Student: How does a helical minibinder hold on to a surface that mixes greasy side chains with polar and charged ones? That is the problem at this site on the minor tail protein, where strands and loops present both kinds of chemistry.

The target, possibly a single domain of the protein, is: MADHVEFFDTLYQQWAMTTWAKDSYWMPEEDTSFPGSFNLIAVNPNTDERKPLAAFMDEADAEFVAGLHGAIPDLIRHLGEATDRADRLDEARDAAEGKYADVLLENAALREEIRSLEGELDK

The starting binder is: SLREAIRERAARIERRAREFGLTDYGTPEGLQRIADRYAENPTDEDIDVLLQVFTLAYFRAKDAGDVETMAAANLFYLEFFAEAEERRARR

Folding the sequences together gives this model.
Amino acid sequence: MADHVEFFDTLYQQWAMTTWAKDSYWMPEEDTSFPGSFNLIAVNPNTDERKPLAAFMDEADAEFVAGLHGAIPDLIRHLGEATDRADRLDEARDAAEGKYADVLLENAALREEIRSLEGELDK
Amino acid sequence: SLREAIRERAARIERRAREFGLTDYGTPEGLQRIADRYAENPTDEDIDVLLQVFTLAYFRAKDAGDVETMAAANLFYLEFFAEAEERRARR
């Protein structure tokens, strides 16, 4: 459980260190001189600056990398929320189990008291 | 087809390369010399020709299994591509 949080933090830190991560999106762009070859480009939508990251990629590879890169922040957020929800449910179950254990102990104590009282009445 | 398009473009690129006096783009050393020659103040046309030459060099080296020349062509392609994009942004 704790290693999931550390993994999410590490992954986000690695993502944040990629080219213009917070200020850009990465996109594939077909080479104008060589059809079928794709470049991977970081684009800042506010300034229209563009920075090439890789060249000579297959279309599917470029599309996957660009798409995955853009999805990382949302993916990590969703995973964190799911992990938090699972932890809360675990805590609630532990609390319920604790209450059940208390009830069992009280029940046993009451049963012993009843046996004792029943014993006094038969004398 | 893609292979036919590549062959036609290769012939065109070779012609342009000859017009610019570029003949040694099949080795890392030749590619380095070309990149060095155009390291300062290339024209927009120079950059366009270089991108085409580095592309041709890359795919020829790939077909030959020449990993070292592939890497050099790739490196120089990205460097001049970045220069072209930077100029576009300044317009």

Tutor: It needs to cover the hydrophobic groups without leaving the polar ones short of partners. The target offers F34 and P35 on a loop and I41, P52, A54, A55 and F56 on strands, alongside polar residues such as D31, N39 and R50. The binder faces them with helices 1, 3 and 4. Every structure here, and every verdict on whether a mutation helps, harms or preserves binding, is computed rather than measured.

Student: In the first round, in which direction does Q52→A push binding?

Tutor: Nowhere much; predicted binding stays put. Binder Q52, on helix 3, only grazes target S33, and alanine makes no lasting contact, so there seems little to lose. The starting binder remains the best design so far.

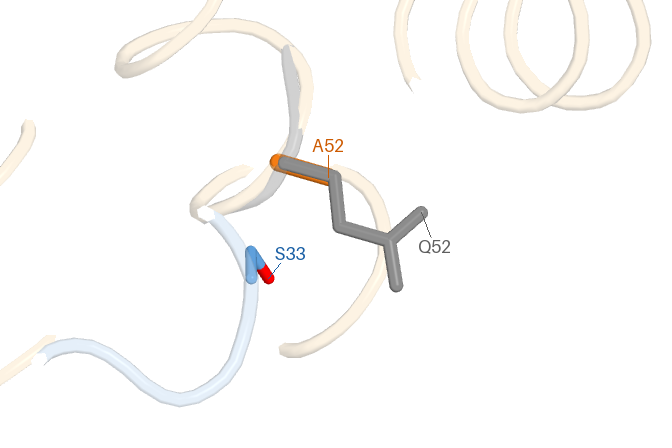
Q52→A beside target S33, with the old side chain in gray, the new one in orange and target residues in blue. Dashes in these pictures mark polar contacts in a single prediction; a bond that most other predictions lack is treated as absent in the text.

Student: What is the expected effect of Y58→V?

Tutor: It is expected to diminish binding. Binder Y58, also on helix 3, rests against target F56, and with valine the binder cannot be placed reliably. A short, branched side chain probably cannot replace that ring-to-ring contact.

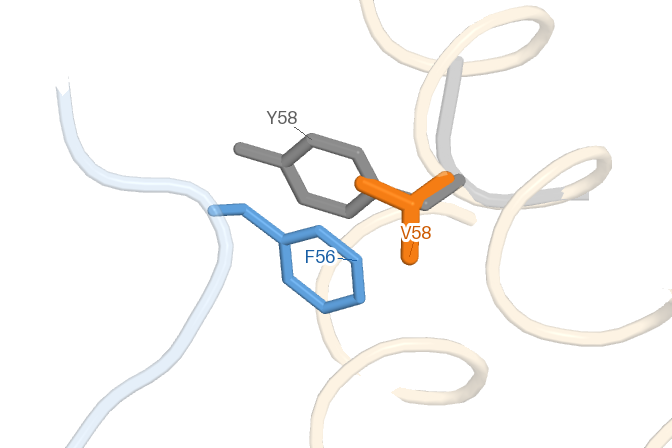
Y58→V shown with target F56.

Student: Tell me whether Y58→R affects binding.

Tutor: It seems to: predicted binding weakens sharply, and no dependable arrangement of the complex emerges. Arginine has the length that valine lacks, but it would bring a charge to target F56. Reach alone apparently cannot stand in for the aromatic ring, and Y58 stays.

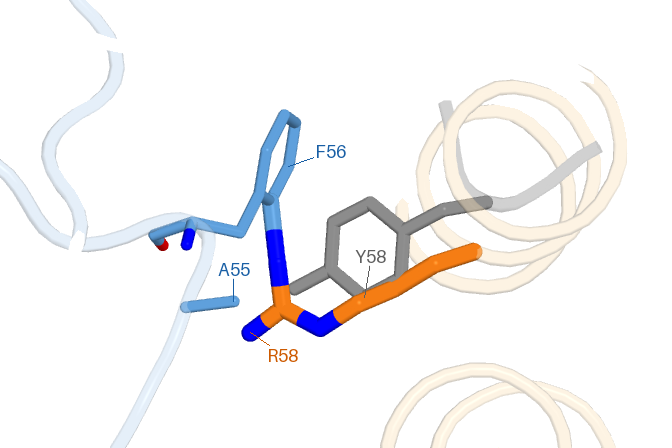
Y58→R shown with target A55 and F56.

Student: How does F59→I look?

Tutor: Poor; modelled binding deteriorates. From helix 3, binder F59 touches both target F34 and F56, linking loop and strand. The isoleucine variant has no clear docking position, perhaps because its shorter side chain cannot span the two rings.

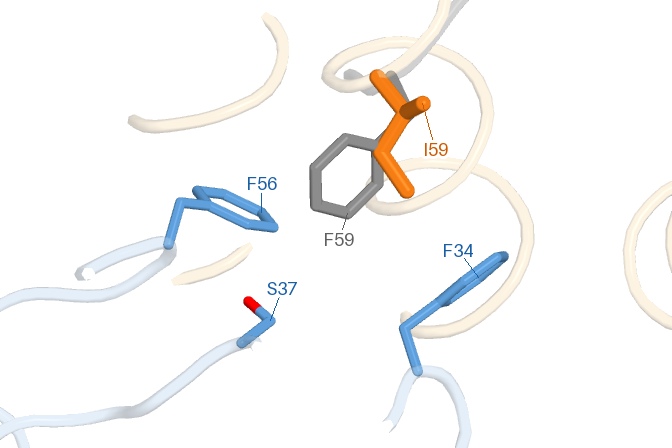
F59→I among target F34, S37 and F56.

Student: Could A82→L cost the binder some of its grip?

Tutor: Yes, the predicted grip loosens. Binder A82, on helix 4, lies against target P52, and leucine leaves the binder's placement uncertain. A methyl group lets a helix approach closely, so the extra bulk may hold it away from the strand.

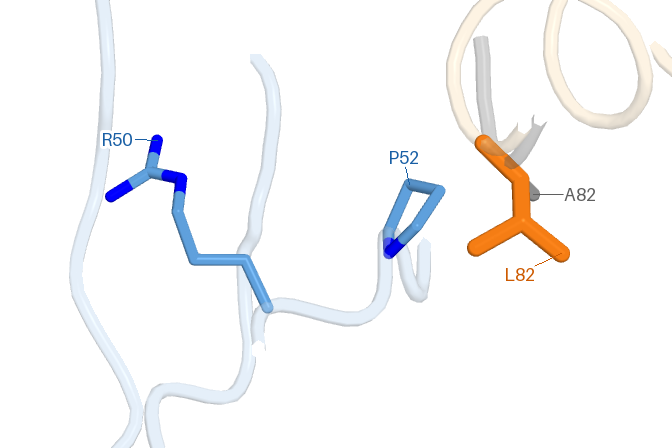
A82→L near target R50 and P52.

Student: What's the likely effect of E85→W?

Tutor: Likely a large loss in binding. Binder E85, on helix 4, leans on target R50 and forms a salt bridge with it, despite the like charge of target E29 nearby. Tryptophan yields no trustworthy complex. It removes the charge pairing and adds bulk, and either could be responsible.

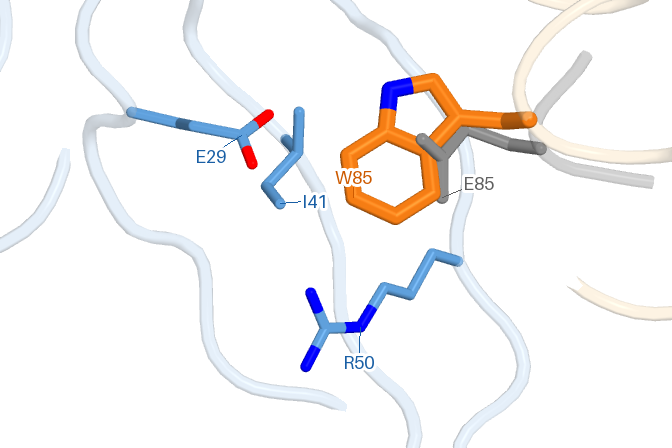
E85→W with target E29, I41 and R50.

Student: Which way does L78→Y push binding?

Tutor: Steeply downward, in the prediction. Binder L78, on helix 4, sits against target A54, and the tyrosine variant finds no settled position. A large, rigid ring probably does not fit where helix meets strand. The starting binder is still the best design so far.

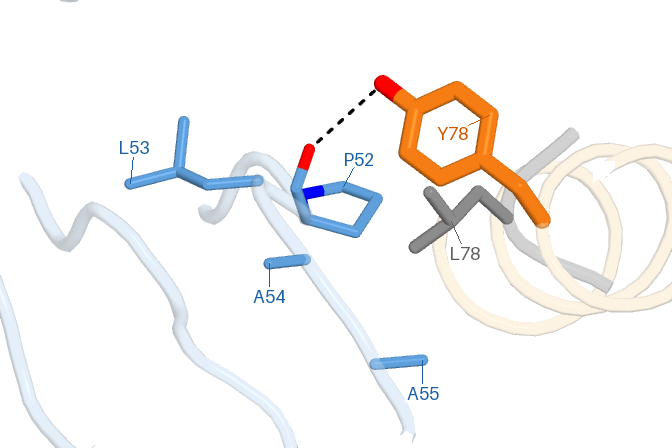
L78→Y alongside target P52, L53, A54 and A55.

Student: What should I expect from F59→Y?

Tutor: It is expected to enhance binding. The ring keeps its contact with target F56, though not F34, and the added hydroxyl forms a hydrogen bond to target S37. Elsewhere, binder L2 meets target S37 and binder R9 leaves target P35. The gain plausibly comes from adding a polar partner while retaining aromatic packing. Y59 is carried forward in the best design so far.

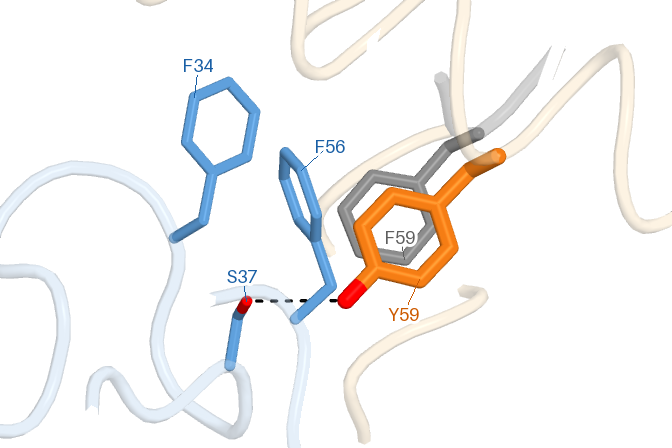
F59→Y among target F34, S37 and F56.

Student: Does Y77→I affect how that design binds?

Tutor: It seems to: computed binding weakens greatly. Binder Y77, on helix 4, hydrogen-bonds to target D31 and N39 while its ring covers target A55 and F56. With isoleucine, the docking becomes unreliable. It can make neither hydrogen bond and has a different shape, so both roles probably suffer.

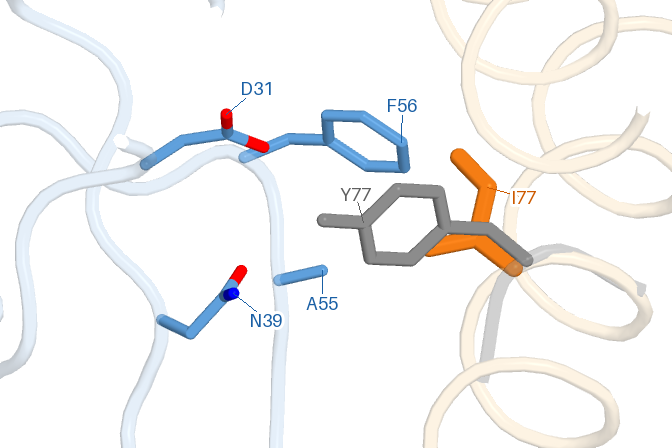
Y77→I, laid onto the earlier design's pose, with target D31, N39, A55 and F56.

Student: How does L78→E look for binding?

Tutor: Very poor; predicted binding falls a long way. In the best design so far, binder L78 touches target A54 and A55, whereas the glutamate variant has no well-defined placement. Their methyl groups would offer a buried charge little in exchange for its lost water.

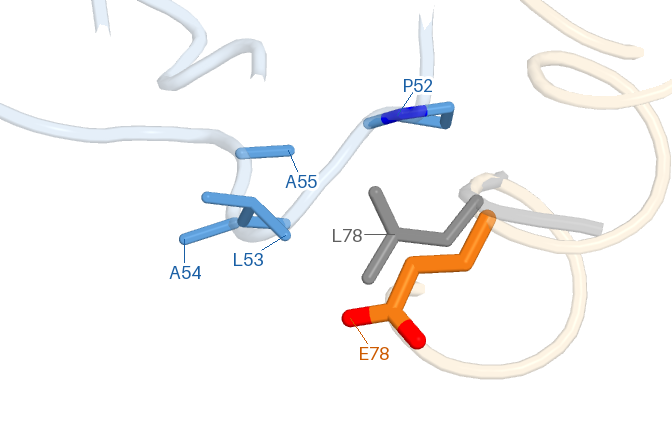
L78→E, laid onto the earlier design's pose, with target P52, L53, A54 and A55.

Student: Could F81→N loosen the binder's hold?

Tutor: Yes, the modelled hold loosens. Binder F81, on helix 4, contacts target I41 and P52, while asparagine keeps only P52. Binder E85 picks up target P52, but binder L78 loses target A55. A small polar amide seems a poor cover for this hydrophobic patch, and it is not kept.

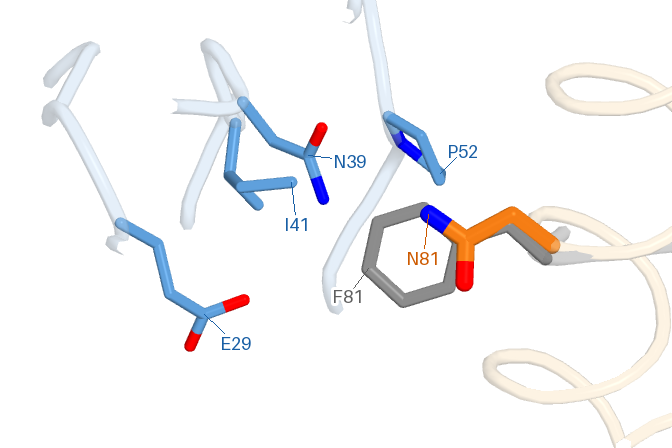
F81→N with target E29, N39, I41 and P52.

Student: What is R9→F likely to do?

Tutor: Likely no real change. Binder R9, on helix 1, hydrogen-bonds to the backbone of target S33 and touches target F34. Phenylalanine lies against both without that bond. Meanwhile binder Y59 gains target F34, and binder L2 loses target S37. These exchanges may simply cancel, and the best design so far keeps R9.

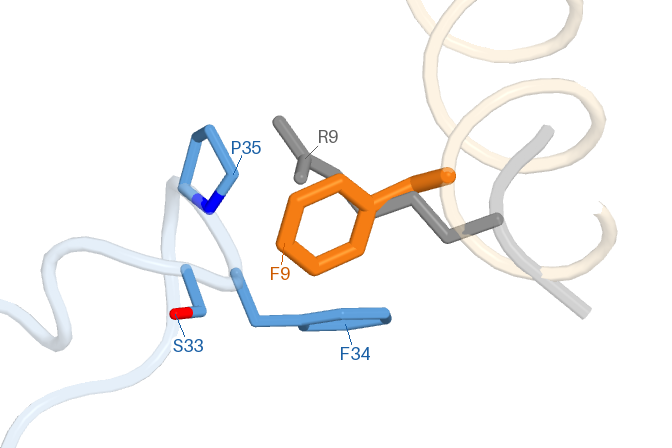
R9→F beside target S33, F34 and P35.

Student: Tell me whether Y59→L makes a difference.

Tutor: It seems to: predicted binding is far weaker, with no convincing bound arrangement. Leucine has neither the hydroxyl that bonds to target S37 nor the ring that meets target F56. Together with the isoleucine round, this suggests that being hydrophobic is not enough at binder position 59.

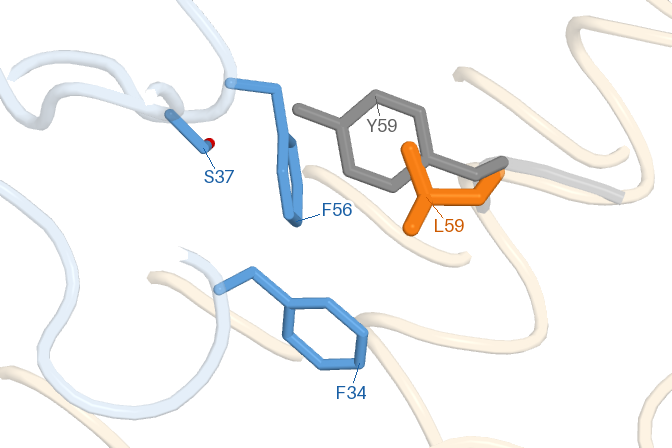
Y59→L among target F34, S37 and F56.

Student: How does F81→L look?

Tutor: Promising: computed binding improves. Leucine keeps target P52 and gives up target I41, while binder E85 also comes to touch P52. Asparagine shows those same changes, so they do not explain the gain. Leucine, however, preserves binder L78's contact with target A55, and its nonpolar, helix-friendly character may suit the patch. L81 joins Y59 in the best design so far.

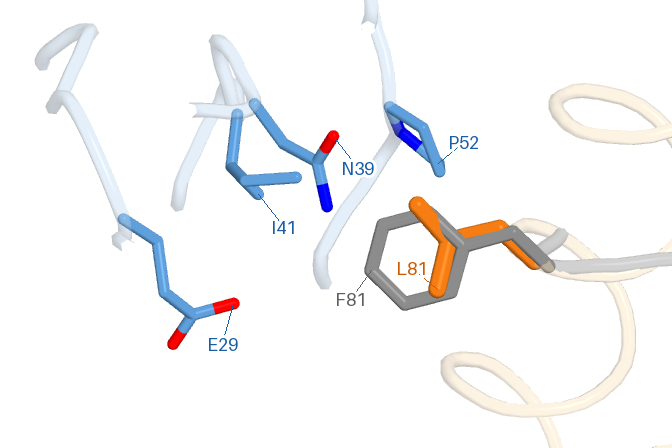
F81→L with target E29, N39, I41 and P52.

Student: Could R88→M cost some grip?

Tutor: Yes, the predicted grip slackens. Binder R88, near the end of helix 4, sits close to the like charge of target R50, and methionine makes no consistent contact with the target. Removing a repulsion would ordinarily help, so these contacts do not account for the result. R88 stays.

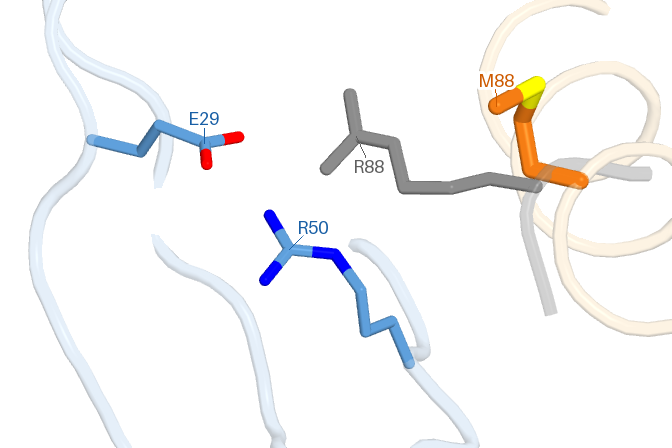
R88→M near target E29 and R50.

Student: What's the likely effect of L78→K?

Tutor: Likely a heavy loss in binding. Leucine's fit against target A54 and A55 gives way to a complex too uncertain to interpret. Since both charge signs fare badly here, the trouble is probably burying any charge against these alanines.

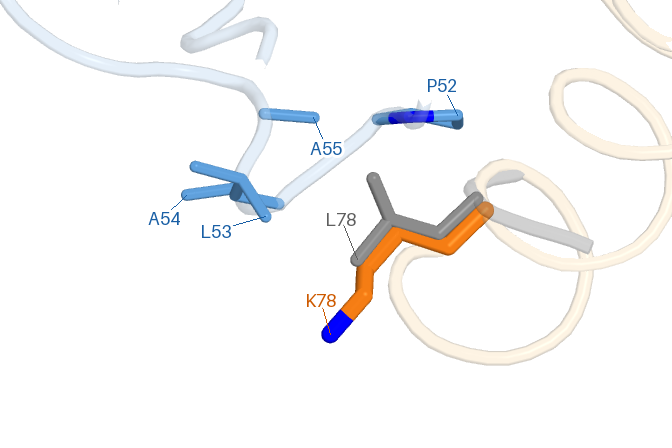
L78→K alongside target P52, L53, A54 and A55.

Student: In which direction does R9→A move binding?

Tutor: Upward, by prediction. Alanine gives up the hydrogen bond to the backbone of target S33 but still touches target F34. Around it, binder L2 trades target F34 and S37 for P35, and binder I13 loses target F34. Binder Q52 now meets target S33, and binder Y59 reaches target F34. A small side chain may let the loop settle more comfortably against helices 1 and 3. A9 joins Y59 and L81 in the best design so far.

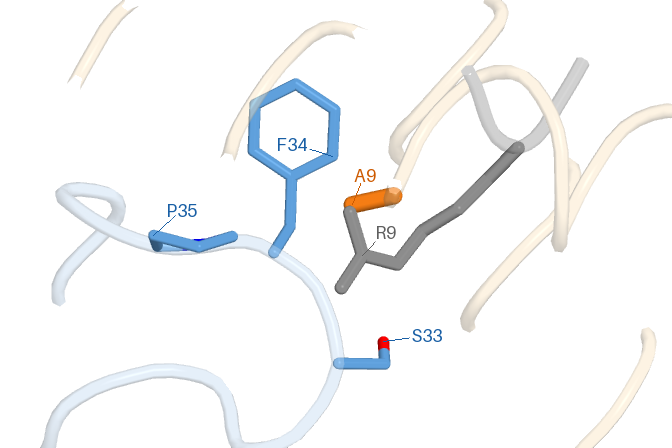
R9→A beside target S33, F34 and P35.

Student: What is the expected effect of A9→H?

Tutor: It is expected to diminish binding. Histidine keeps target F34 and restores the bond to the backbone of target S33. But binder L2 shifts from target P35 back to F34, binder Q52 loses target S33, and binder Y59 loses target F34. The packing that alanine allows appears to be worth more than this hydrogen bond, and A9 stays.

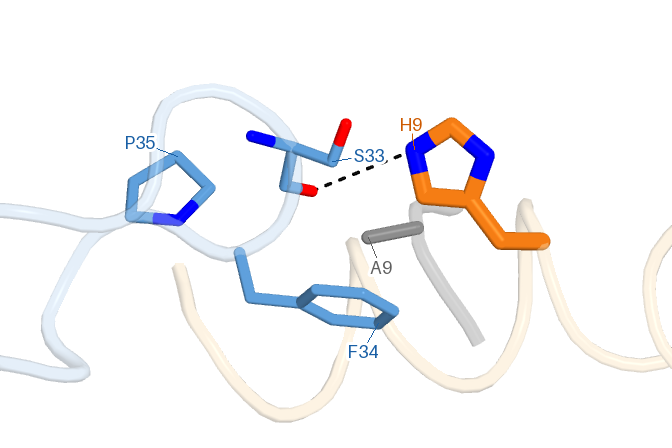
A9→H beside target S33, F34 and P35.

Student: Which design comes out best overall?

Tutor: The one carrying R9→A, F59→Y and F81→L. Its predicted binding is far better than that of the starting binder, and its interface is modelled with confidence.

Its sequence is: SLREAIREAAARIERRAREFGLTDYGTPEGLQRIADRYAENPTDEDIDVLLQVFTLAYYRAKDAGDVETMAAANLFYLEFLAEAEERRARR

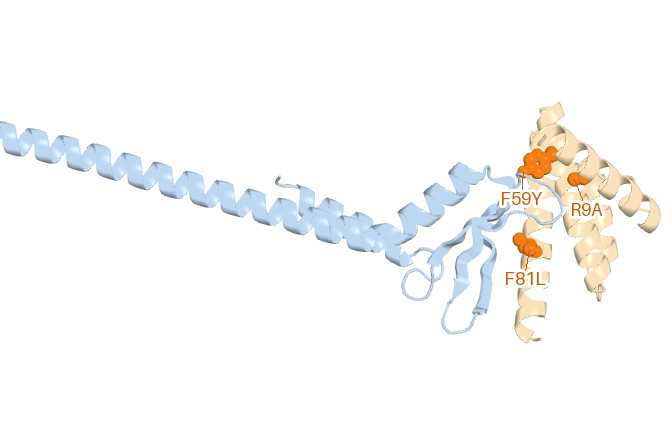
The whole final complex, with the target in pale blue, the binder in pale orange and the side chains that differ from the start as orange spheres.

Student: So what does this target want from a binder?

Tutor: The predictions favor aromatic rings around target F56, supplied by binder Y58, Y59 and Y77. Their hydroxyls can serve the neighboring polar groups, with Y59 bonding to target S37 and Y77 to target D31 and N39. Along the strand bearing target P52, A54 and A55, they favor modest nonpolar side chains: leucine at binder positions 78 and 81, and alanine at 82. Against the loop bearing target F34, alanine is the best residue tried at binder position 9.

They also favor keeping binder E85, which pairs with target R50, and binder R88. In the final model R88 forms a salt bridge and a backbone hydrogen bond with target D48, a possible reason for its value.

The changes to avoid, according to the predictions, are nonaromatic replacements for the binder's interface tyrosines, a charge or a large ring at 78, extra bulk at 82, a small polar side chain at 81, and hydrophobic substitutes for the charges at 85 and 88.